Q: An arginine on a helix of the LPS assembly lipoprotein LptE, from an unclassified Paracoccus, lies against two loops of a nanobody. How does this binder sit on its target?

The target sequence: MGPEDAAVYDLDYRISAGVVAQAITPDEVTTRYSLNGTADFALTGPGGAMITQGRVSSFTSYSTTGTTISTLAAEGDARERLALMLADQVVTRLLAAASGLPD

The starting nanobody: EVQLVESGGGLVQPGGSLRLSCAASGFTFRDYTMAWFRQAPGKEREFVAESLNVNFTLYGASVVGRFTMSRDDSKNTVYLQMNSLRAEDTAVYYCAAAHYPALGGDVDYWGQGTLVTVSS

Backbone model:
């Protein structure tokens, strides 16, 4: 067995999200934000061969409340939901690509 | 003895690009959200981007699609690649580190800032 038998596949990914205020008039105080996210991914195989790459997108939103702590929790929850939605899409794309892999 | 040292600022024409760097020391990098903020003359400081980890970056609406933040945990360094620069991007850009997400939260450490001037 060669020293490199254990390193077969490598997944690179990056999640990017933009925060967009959804203004609520007439007070012009923002009480809701939208998170618009994308995940870029690339799967490489043995010898650095590109197996698949792509970009998926999704969005979620959260409300700002009357406290800083609850707003931070809502923001954290929204980021987590967005990441899970994007991860599900990436996994679907990877499974489709893997069904076509040789060997 | 926390230090955040920004570099890479300068003068650039509209439509141009710059890459900012921030070297961090004196804390456990993986425990911190790293962020970029900016402050234009006469304006309040504005959130630009935050990196929760190497795989998740959040952007302000004014820069999403044009700026790319990345972090290298092995070098304790964050970067901000700024493309398609506009005059309104002129500001002092600050590197920041926080235990909580920097958007809407308290920043624990600030750098001294690096000036970016976009001149038409």

A: All the structures and binding effects here come from computation rather than measurement. Numbering is sequential along each chain, not by an antibody scheme. The arginine is target Arg79, touched by binder Leu52 and Phe56 in CDR2 and Pro101 in CDR3. Beside it, the binder's backbone from Asn55 to Ala61 hydrogen-bonds to a target strand at Ile15, Ala17 and Val19.

Q: What does p.Leu58Gly do in CDR2?

A: It is predicted to be deleterious. Binder Leu58 rests on target Ala17 and Val19, and the variant has no reliably modelled placement. Glycine presumably leaves that hydrophobic patch uncovered and loosens the backbone.

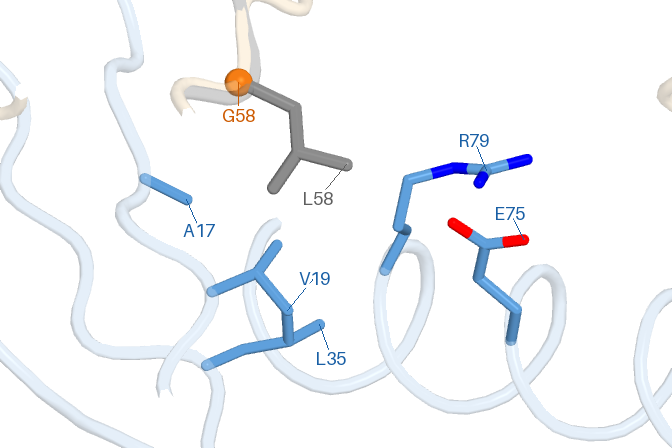
p.Leu58Gly laid onto the earlier pose, with the old side chain gray, the new residue orange and target residues, including Ala17 and Val19, blue. Throughout, dashed lines are the polar contacts of just the one model drawn; some don't hold up in repeat predictions, and the text doesn't count them.

Q: And p.Leu58Trp?

A: It ranks worse, with no dependable structure for the complex. Tryptophan is hydrophobic too, but its rigid double ring may not fit where leucine meets target Ala17 and Val19.

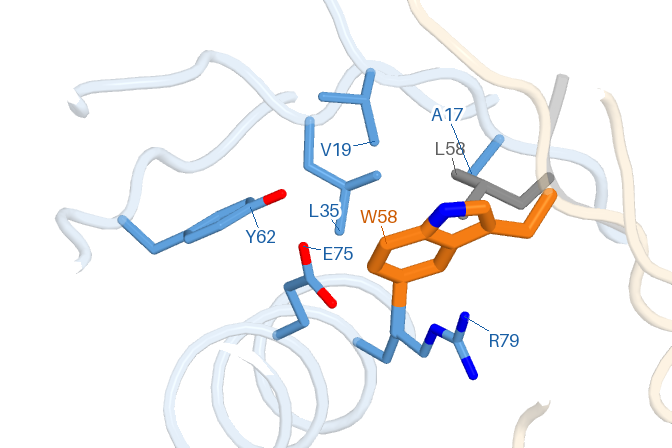
p.Leu58Trp with target Ala17, Val19, Leu35 and Tyr62.

Q: What about p.Leu58Phe?

A: Computed binding goes down, and the placement is again uncertain. The space over target Ala17 and Val19 seems to prefer an aliphatic chain to a ring, so the parent sequence, the best design so far, keeps leucine.

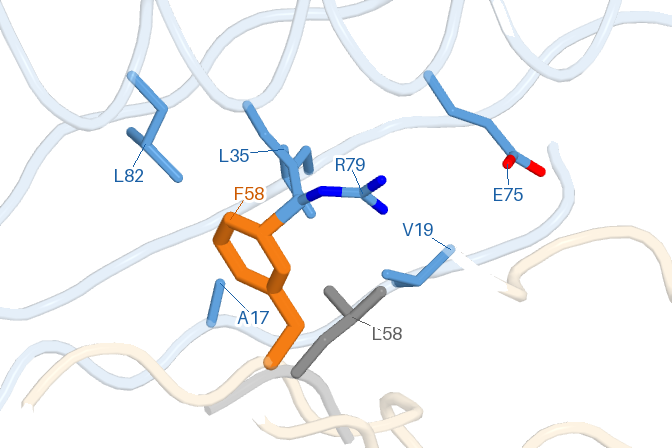
p.Leu58Phe with target Ala17, Val19, Leu35 and Leu82.

Q: How does p.Asn55Ile fare in the same loop?

A: The variant is expected to be a weaker binder. Binder Asn55 lies against target Tyr13, hydrogen-bonds to it and pairs with the backbone of target Ile15. Isoleucine has no polar side-chain group and branches close to the backbone, but without a trustworthy pose the cause stays open.

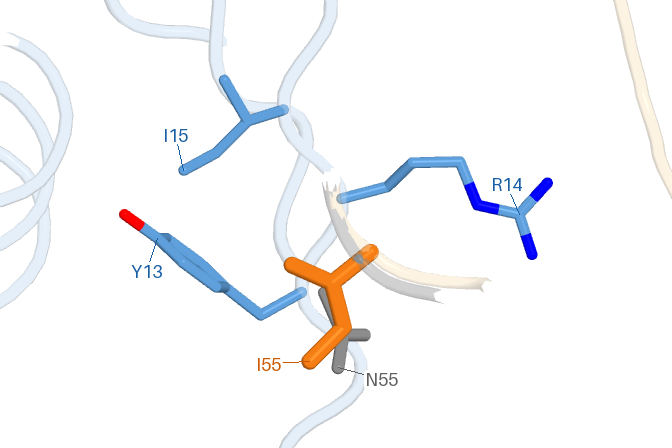
p.Asn55Ile with target Tyr13, Arg14 and Ile15.

Q: What happens with p.Gly104Gln in CDR3?

A: It is predicted to be beneficial and enters the parent sequence. Glycine only grazes target Thr68 and Leu72, whereas glutamine lies against target Leu72 and Glu75. The gain probably comes from covering helix surface that glycine cannot reach.

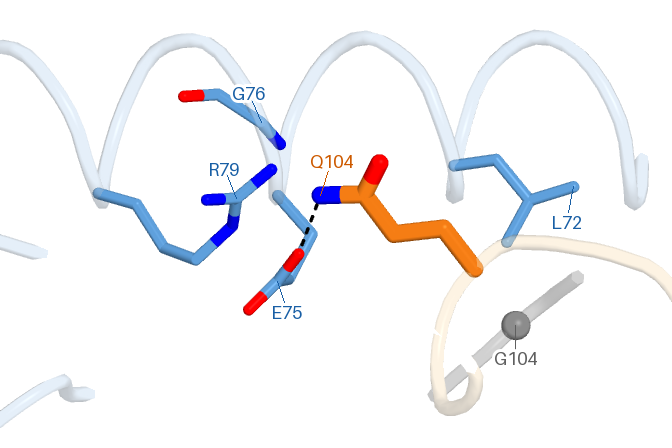
p.Gly104Gln with target Leu72, Glu75 and Arg79, the old binder laid onto the new pose.

Q: And next door, p.Leu103Ile?

A: It ranks far worse. Binder Leu103 touches target Val19, and the variant finds no convincing placement. Since the two side chains are isomers, shape is the likely issue: isoleucine branches one carbon nearer the backbone.

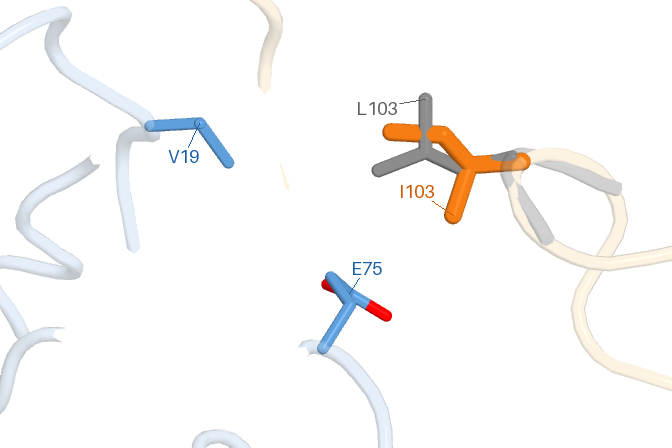
p.Leu103Ile with target Val19 and Glu75.

Q: What does p.Leu103Val/p.Gln104Ala give?

A: Computed binding goes down sharply, and the pose is unresolved. Shorter side chains could give up both leucine's contact with target Val19 and glutamine's with target Leu72 and Glu75. This step cannot separate their effects.

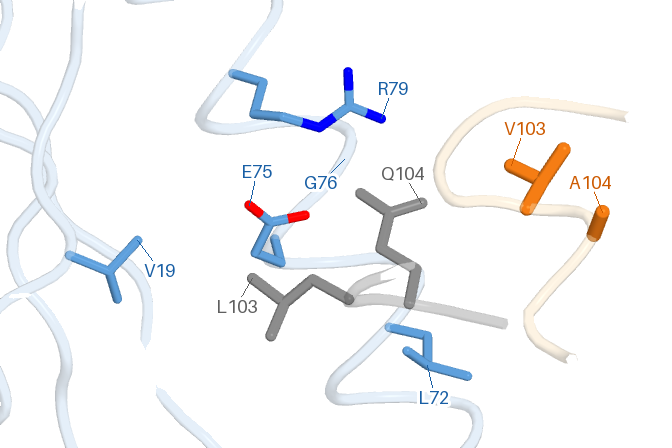
p.Leu103Val/p.Gln104Ala laid onto the earlier pose, with target Val19, Leu72 and Glu75.

Q: Back in CDR2, what about p.Thr57Pro?

A: It is predicted to be very harmful. Binder Thr57 makes backbone hydrogen bonds with target Ile15 and Ala17. No reliable complex emerges with proline, which lacks the backbone amide hydrogen and probably interrupts the strand pairing.

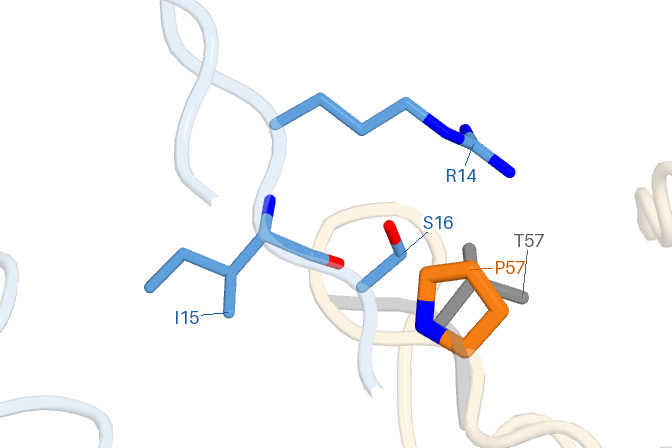
p.Thr57Pro with target Arg14, Ile15 and Ser16.

Q: How does p.Leu52Tyr fare?

A: It ranks better and joins Gln104 in the parent sequence. Like leucine, tyrosine lies against target Arg79, but it also hydrogen-bonds to target Glu75. A ring tipped with a hydroxyl plausibly suits this charged helix face, offering a flat surface to arginine and a donor to the carboxylate.

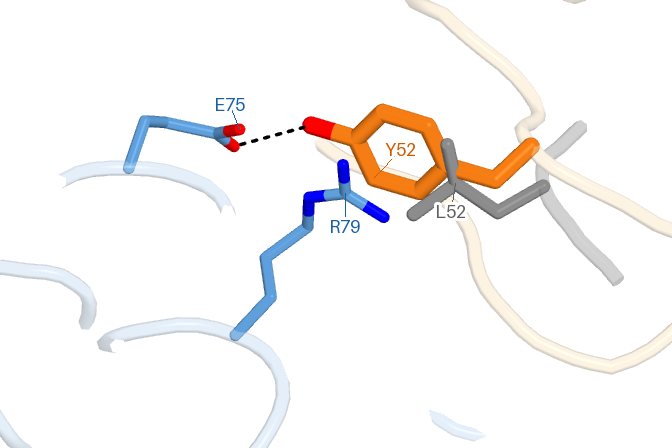
p.Leu52Tyr with target Glu75 and Arg79.

Q: And p.Tyr52Arg?

A: That is predicted to be deleterious. The hydrogen bond to target Glu75 disappears, and the new arginine hardly reaches target Arg79, perhaps because like charges repel. Binder Phe56 gains contact with target Ala17, apparently without making up the loss.

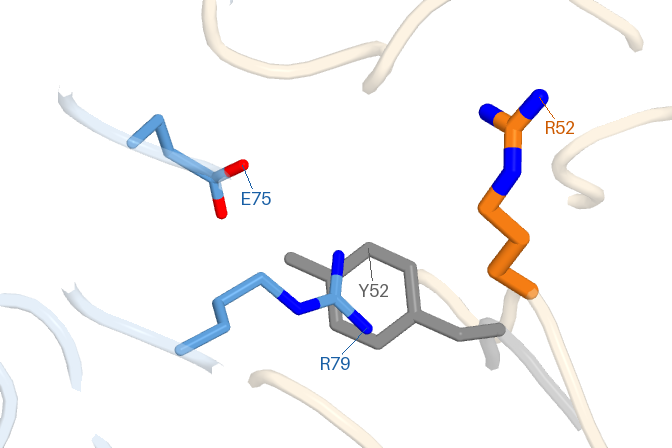
p.Tyr52Arg with target Glu75 and Arg79.

Q: What does p.Pro101Met do in CDR3?

A: Computed binding goes down. Proline only brushes target Leu72, Glu75 and Arg79 in the parent sequence, while methionine settles against Glu75. The contacts do not explain the result, though proline's rigidity may help shape the loop.

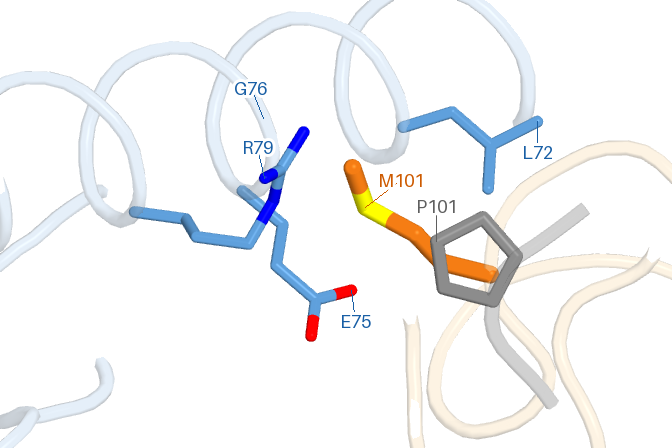
p.Pro101Met with target Leu72, Glu75 and Arg79.

Q: What about p.Tyr52Met?

A: A weaker binder is expected. Methionine keeps the contact with target Arg79 but cannot donate tyrosine's hydrogen bond to target Glu75, which suggests that the bond matters.

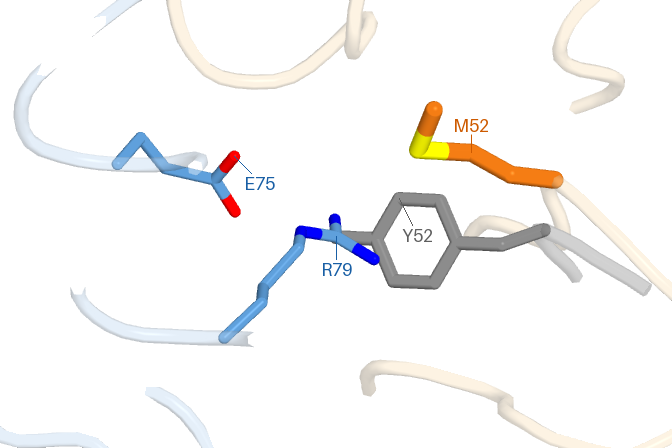
p.Tyr52Met with target Glu75 and Arg79.

Q: How does p.Asn55Leu/p.Gly105Leu fare, with a substitution in each loop?

A: It ranks far worse and cannot be placed with any certainty. Leucine cannot reproduce the hydrogen bond from binder Asn55 to the backbone of target Tyr13. Binder Gly105 only skims target Leu72, but may give CDR3 flexibility that it needs. Either change, or both, could be responsible.

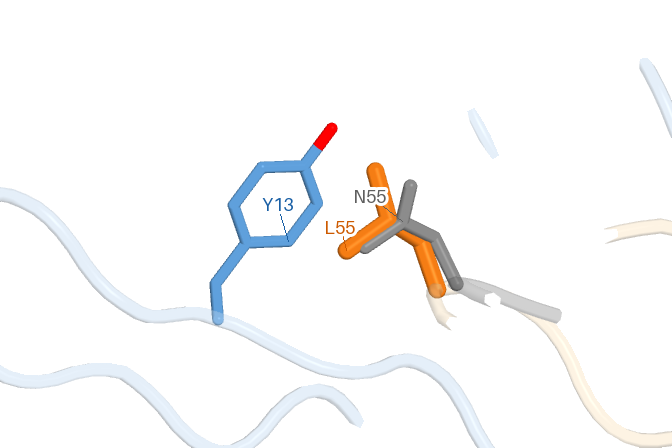
p.Asn55Leu with target Tyr13.

Q: And p.Asn55Tyr by itself?

A: It is predicted to be neutral, so the parent sequence keeps asparagine. Tyrosine loses the hydrogen bond to target Tyr13 but still rests on that residue and pairs with the backbone of target Ile15, while binder Phe56 gains contact with target Ala17. Asparagine's side-chain bond therefore looks replaceable, and isoleucine's trouble may be its shape.

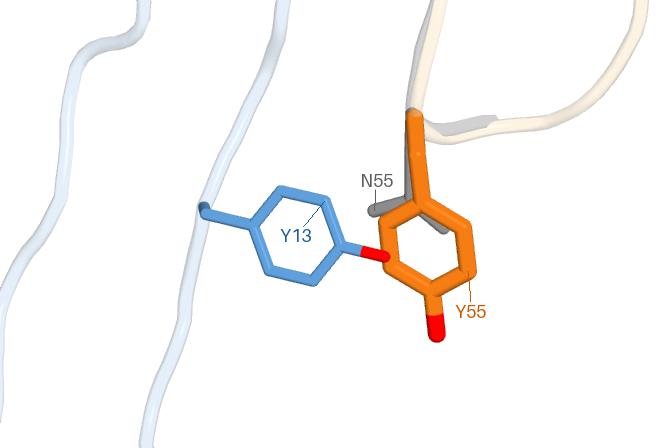
p.Asn55Tyr with target Tyr13.

Q: What happens with p.Tyr52Ile?

A: It is predicted to be harmful. Isoleucine touches target Arg79 but offers no hydrogen bond to target Glu75. Leucine, arginine, methionine and isoleucine all lack that bond here and all rank below tyrosine, although its ring may contribute too.

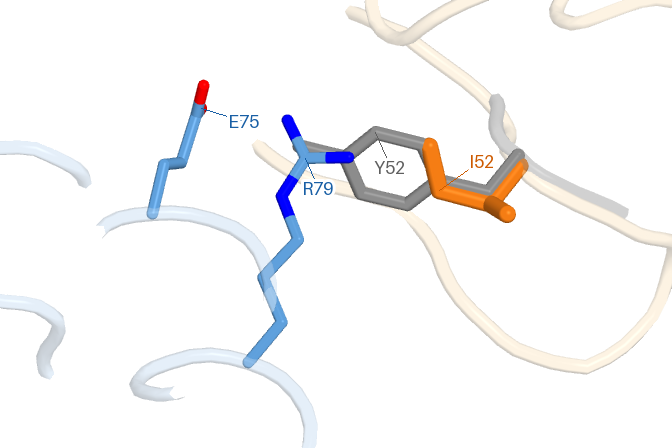
p.Tyr52Ile with target Glu75 and Arg79.

Q: What does p.Phe56Trp/p.Gln104Pro give?

A: The variant is expected to be a much weaker binder, with no settled pose. In the parent sequence, Phe56 sits against target Ile15 and Arg79, while Gln104 hydrogen-bonds to target Tyr62 and touches Thr71, Leu72 and Glu75. Tryptophan may crowd its site, and proline may remove contacts and bend the loop, but neither effect is isolated.

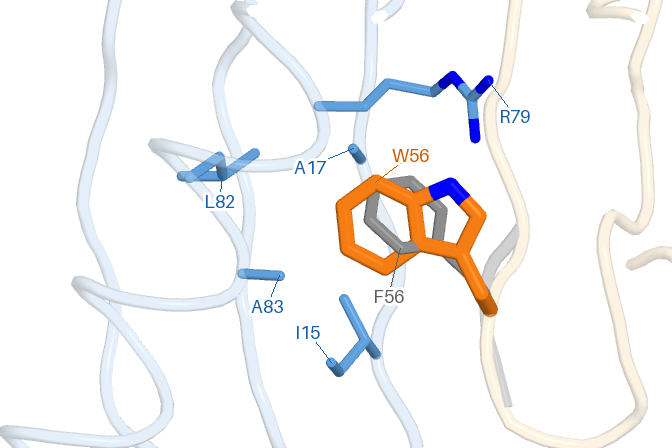
p.Phe56Trp with target Ile15, Ala17, Arg79 and Ala83.

Q: And p.Asn55Asp/p.Tyr59Lys?

A: Computed binding goes down steeply, leaving no credible arrangement to inspect. Both positions pair with the target strand, binder Asn55 at Ile15 and binder Tyr59 at Ala17 and Val19. The new residues could in principle keep those backbone bonds, so added charge or the lost ring may be the cost. Their shares are unknown.

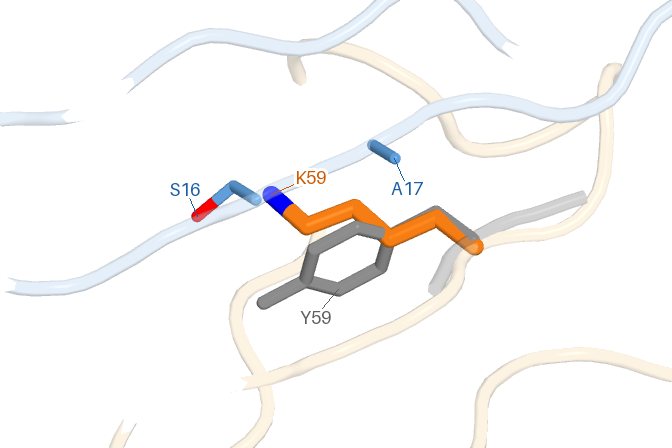
p.Tyr59Lys laid onto the earlier pose, with target Ser16 and Ala17.

Q: How does p.Leu58Met/p.Tyr100Asn fare?

A: The pair is predicted to be helpful, and both substitutions enter the parent sequence. Met58 keeps leucine's contacts with target Ala17 and Val19 and also reaches target Leu35 and Arg79, perhaps because a flexible, unbranched chain fits where rings do not. In CDR3, Asn100 touches target Leu72, whereas tyrosine has no consistent target contact. Neither can take the credit alone.

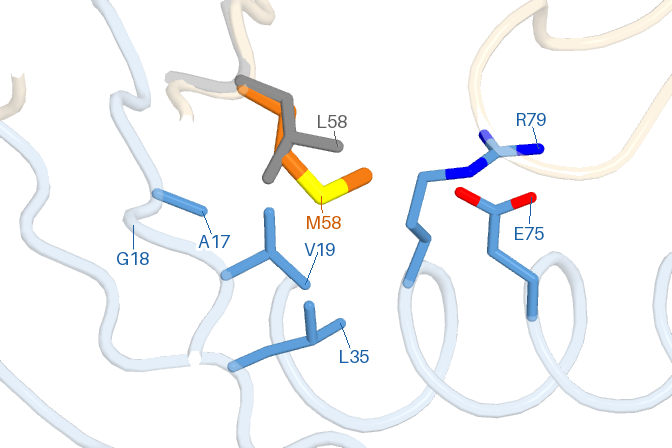
p.Leu58Met with target Ala17, Val19, Leu35 and Arg79.

Q: What about p.Gln104His?

A: Computed binding goes up, and histidine is kept. Like glutamine, it hydrogen-bonds to target Tyr62 and touches Thr71 and Glu75. It gives up target Leu72 but now lies against target Tyr33 and Tyr62, so a polar ring seems to suit this aromatic corner. Elsewhere, binder Phe47 loses its contact with target Val19.

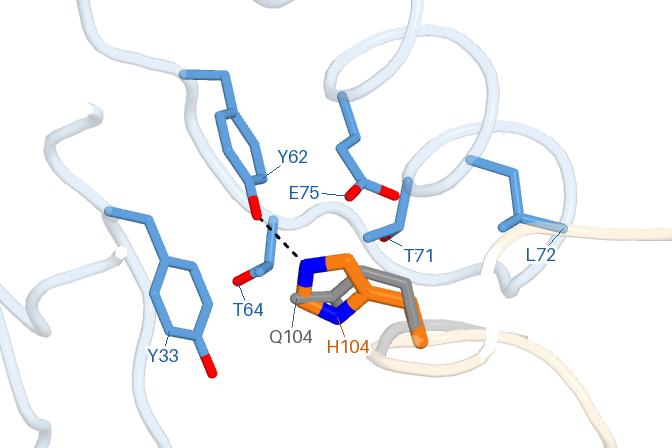
p.Gln104His with target Tyr33, Tyr62, Thr71 and Glu75.

Q: Which design comes out best overall?

A: The one carrying p.Leu52Tyr/p.Leu58Met/p.Tyr100Asn/p.Gly104His. It ranks far better than the start and its interface is predicted with confidence, though whether it really binds is unknown.

Its sequence: EVQLVESGGGLVQPGGSLRLSCAASGFTFRDYTMAWFRQAPGKEREFVAESYNVNFTMYGASVVGRFTMSRDDSKNTVYLQMNSLRAEDTAVYYCAAAHNPALHGDVDYWGQGTLVTVSS

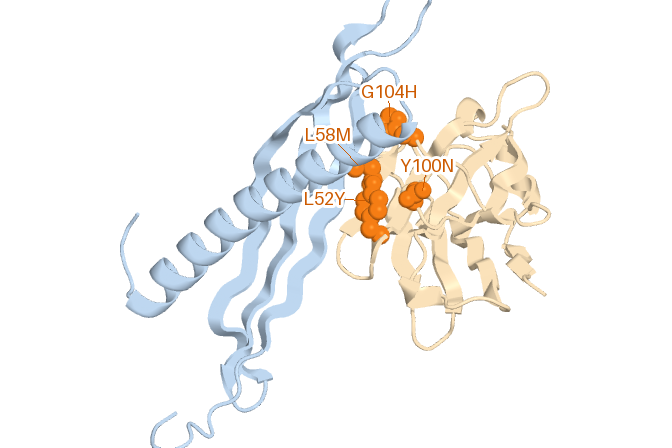
The whole final complex, with the target pale blue, the binder pale orange and the side chains that differ from the start as orange spheres.

Q: So what does this target want from a binder?

A: The predictions favor an unbroken binder strand from positions 55 to 61, paired with target Ile15, Ala17 and Val19. Along it, they accept asparagine or tyrosine at 55 against target Tyr13, retain Phe56 between target Ile15 and Arg79, and favor an aliphatic chain at 58, with methionine ranking best in company with Asn100.

Toward the helix, they favor rings that also hydrogen-bond: binder Tyr52 for target Glu75 and Arg79, and binder His104 for target Tyr33 and Tyr62. In CDR3, they favor keeping Pro101, and Leu103 against target Val19.

They disfavor proline at binder position 57, glycine or large rings at 58, isoleucine at 55 or 103, and arginine or aliphatic side chains at 52. Substitutions seen only in deleterious pairs, such as the charges at 55 and 59, call for caution, but their individual effects remain unknown.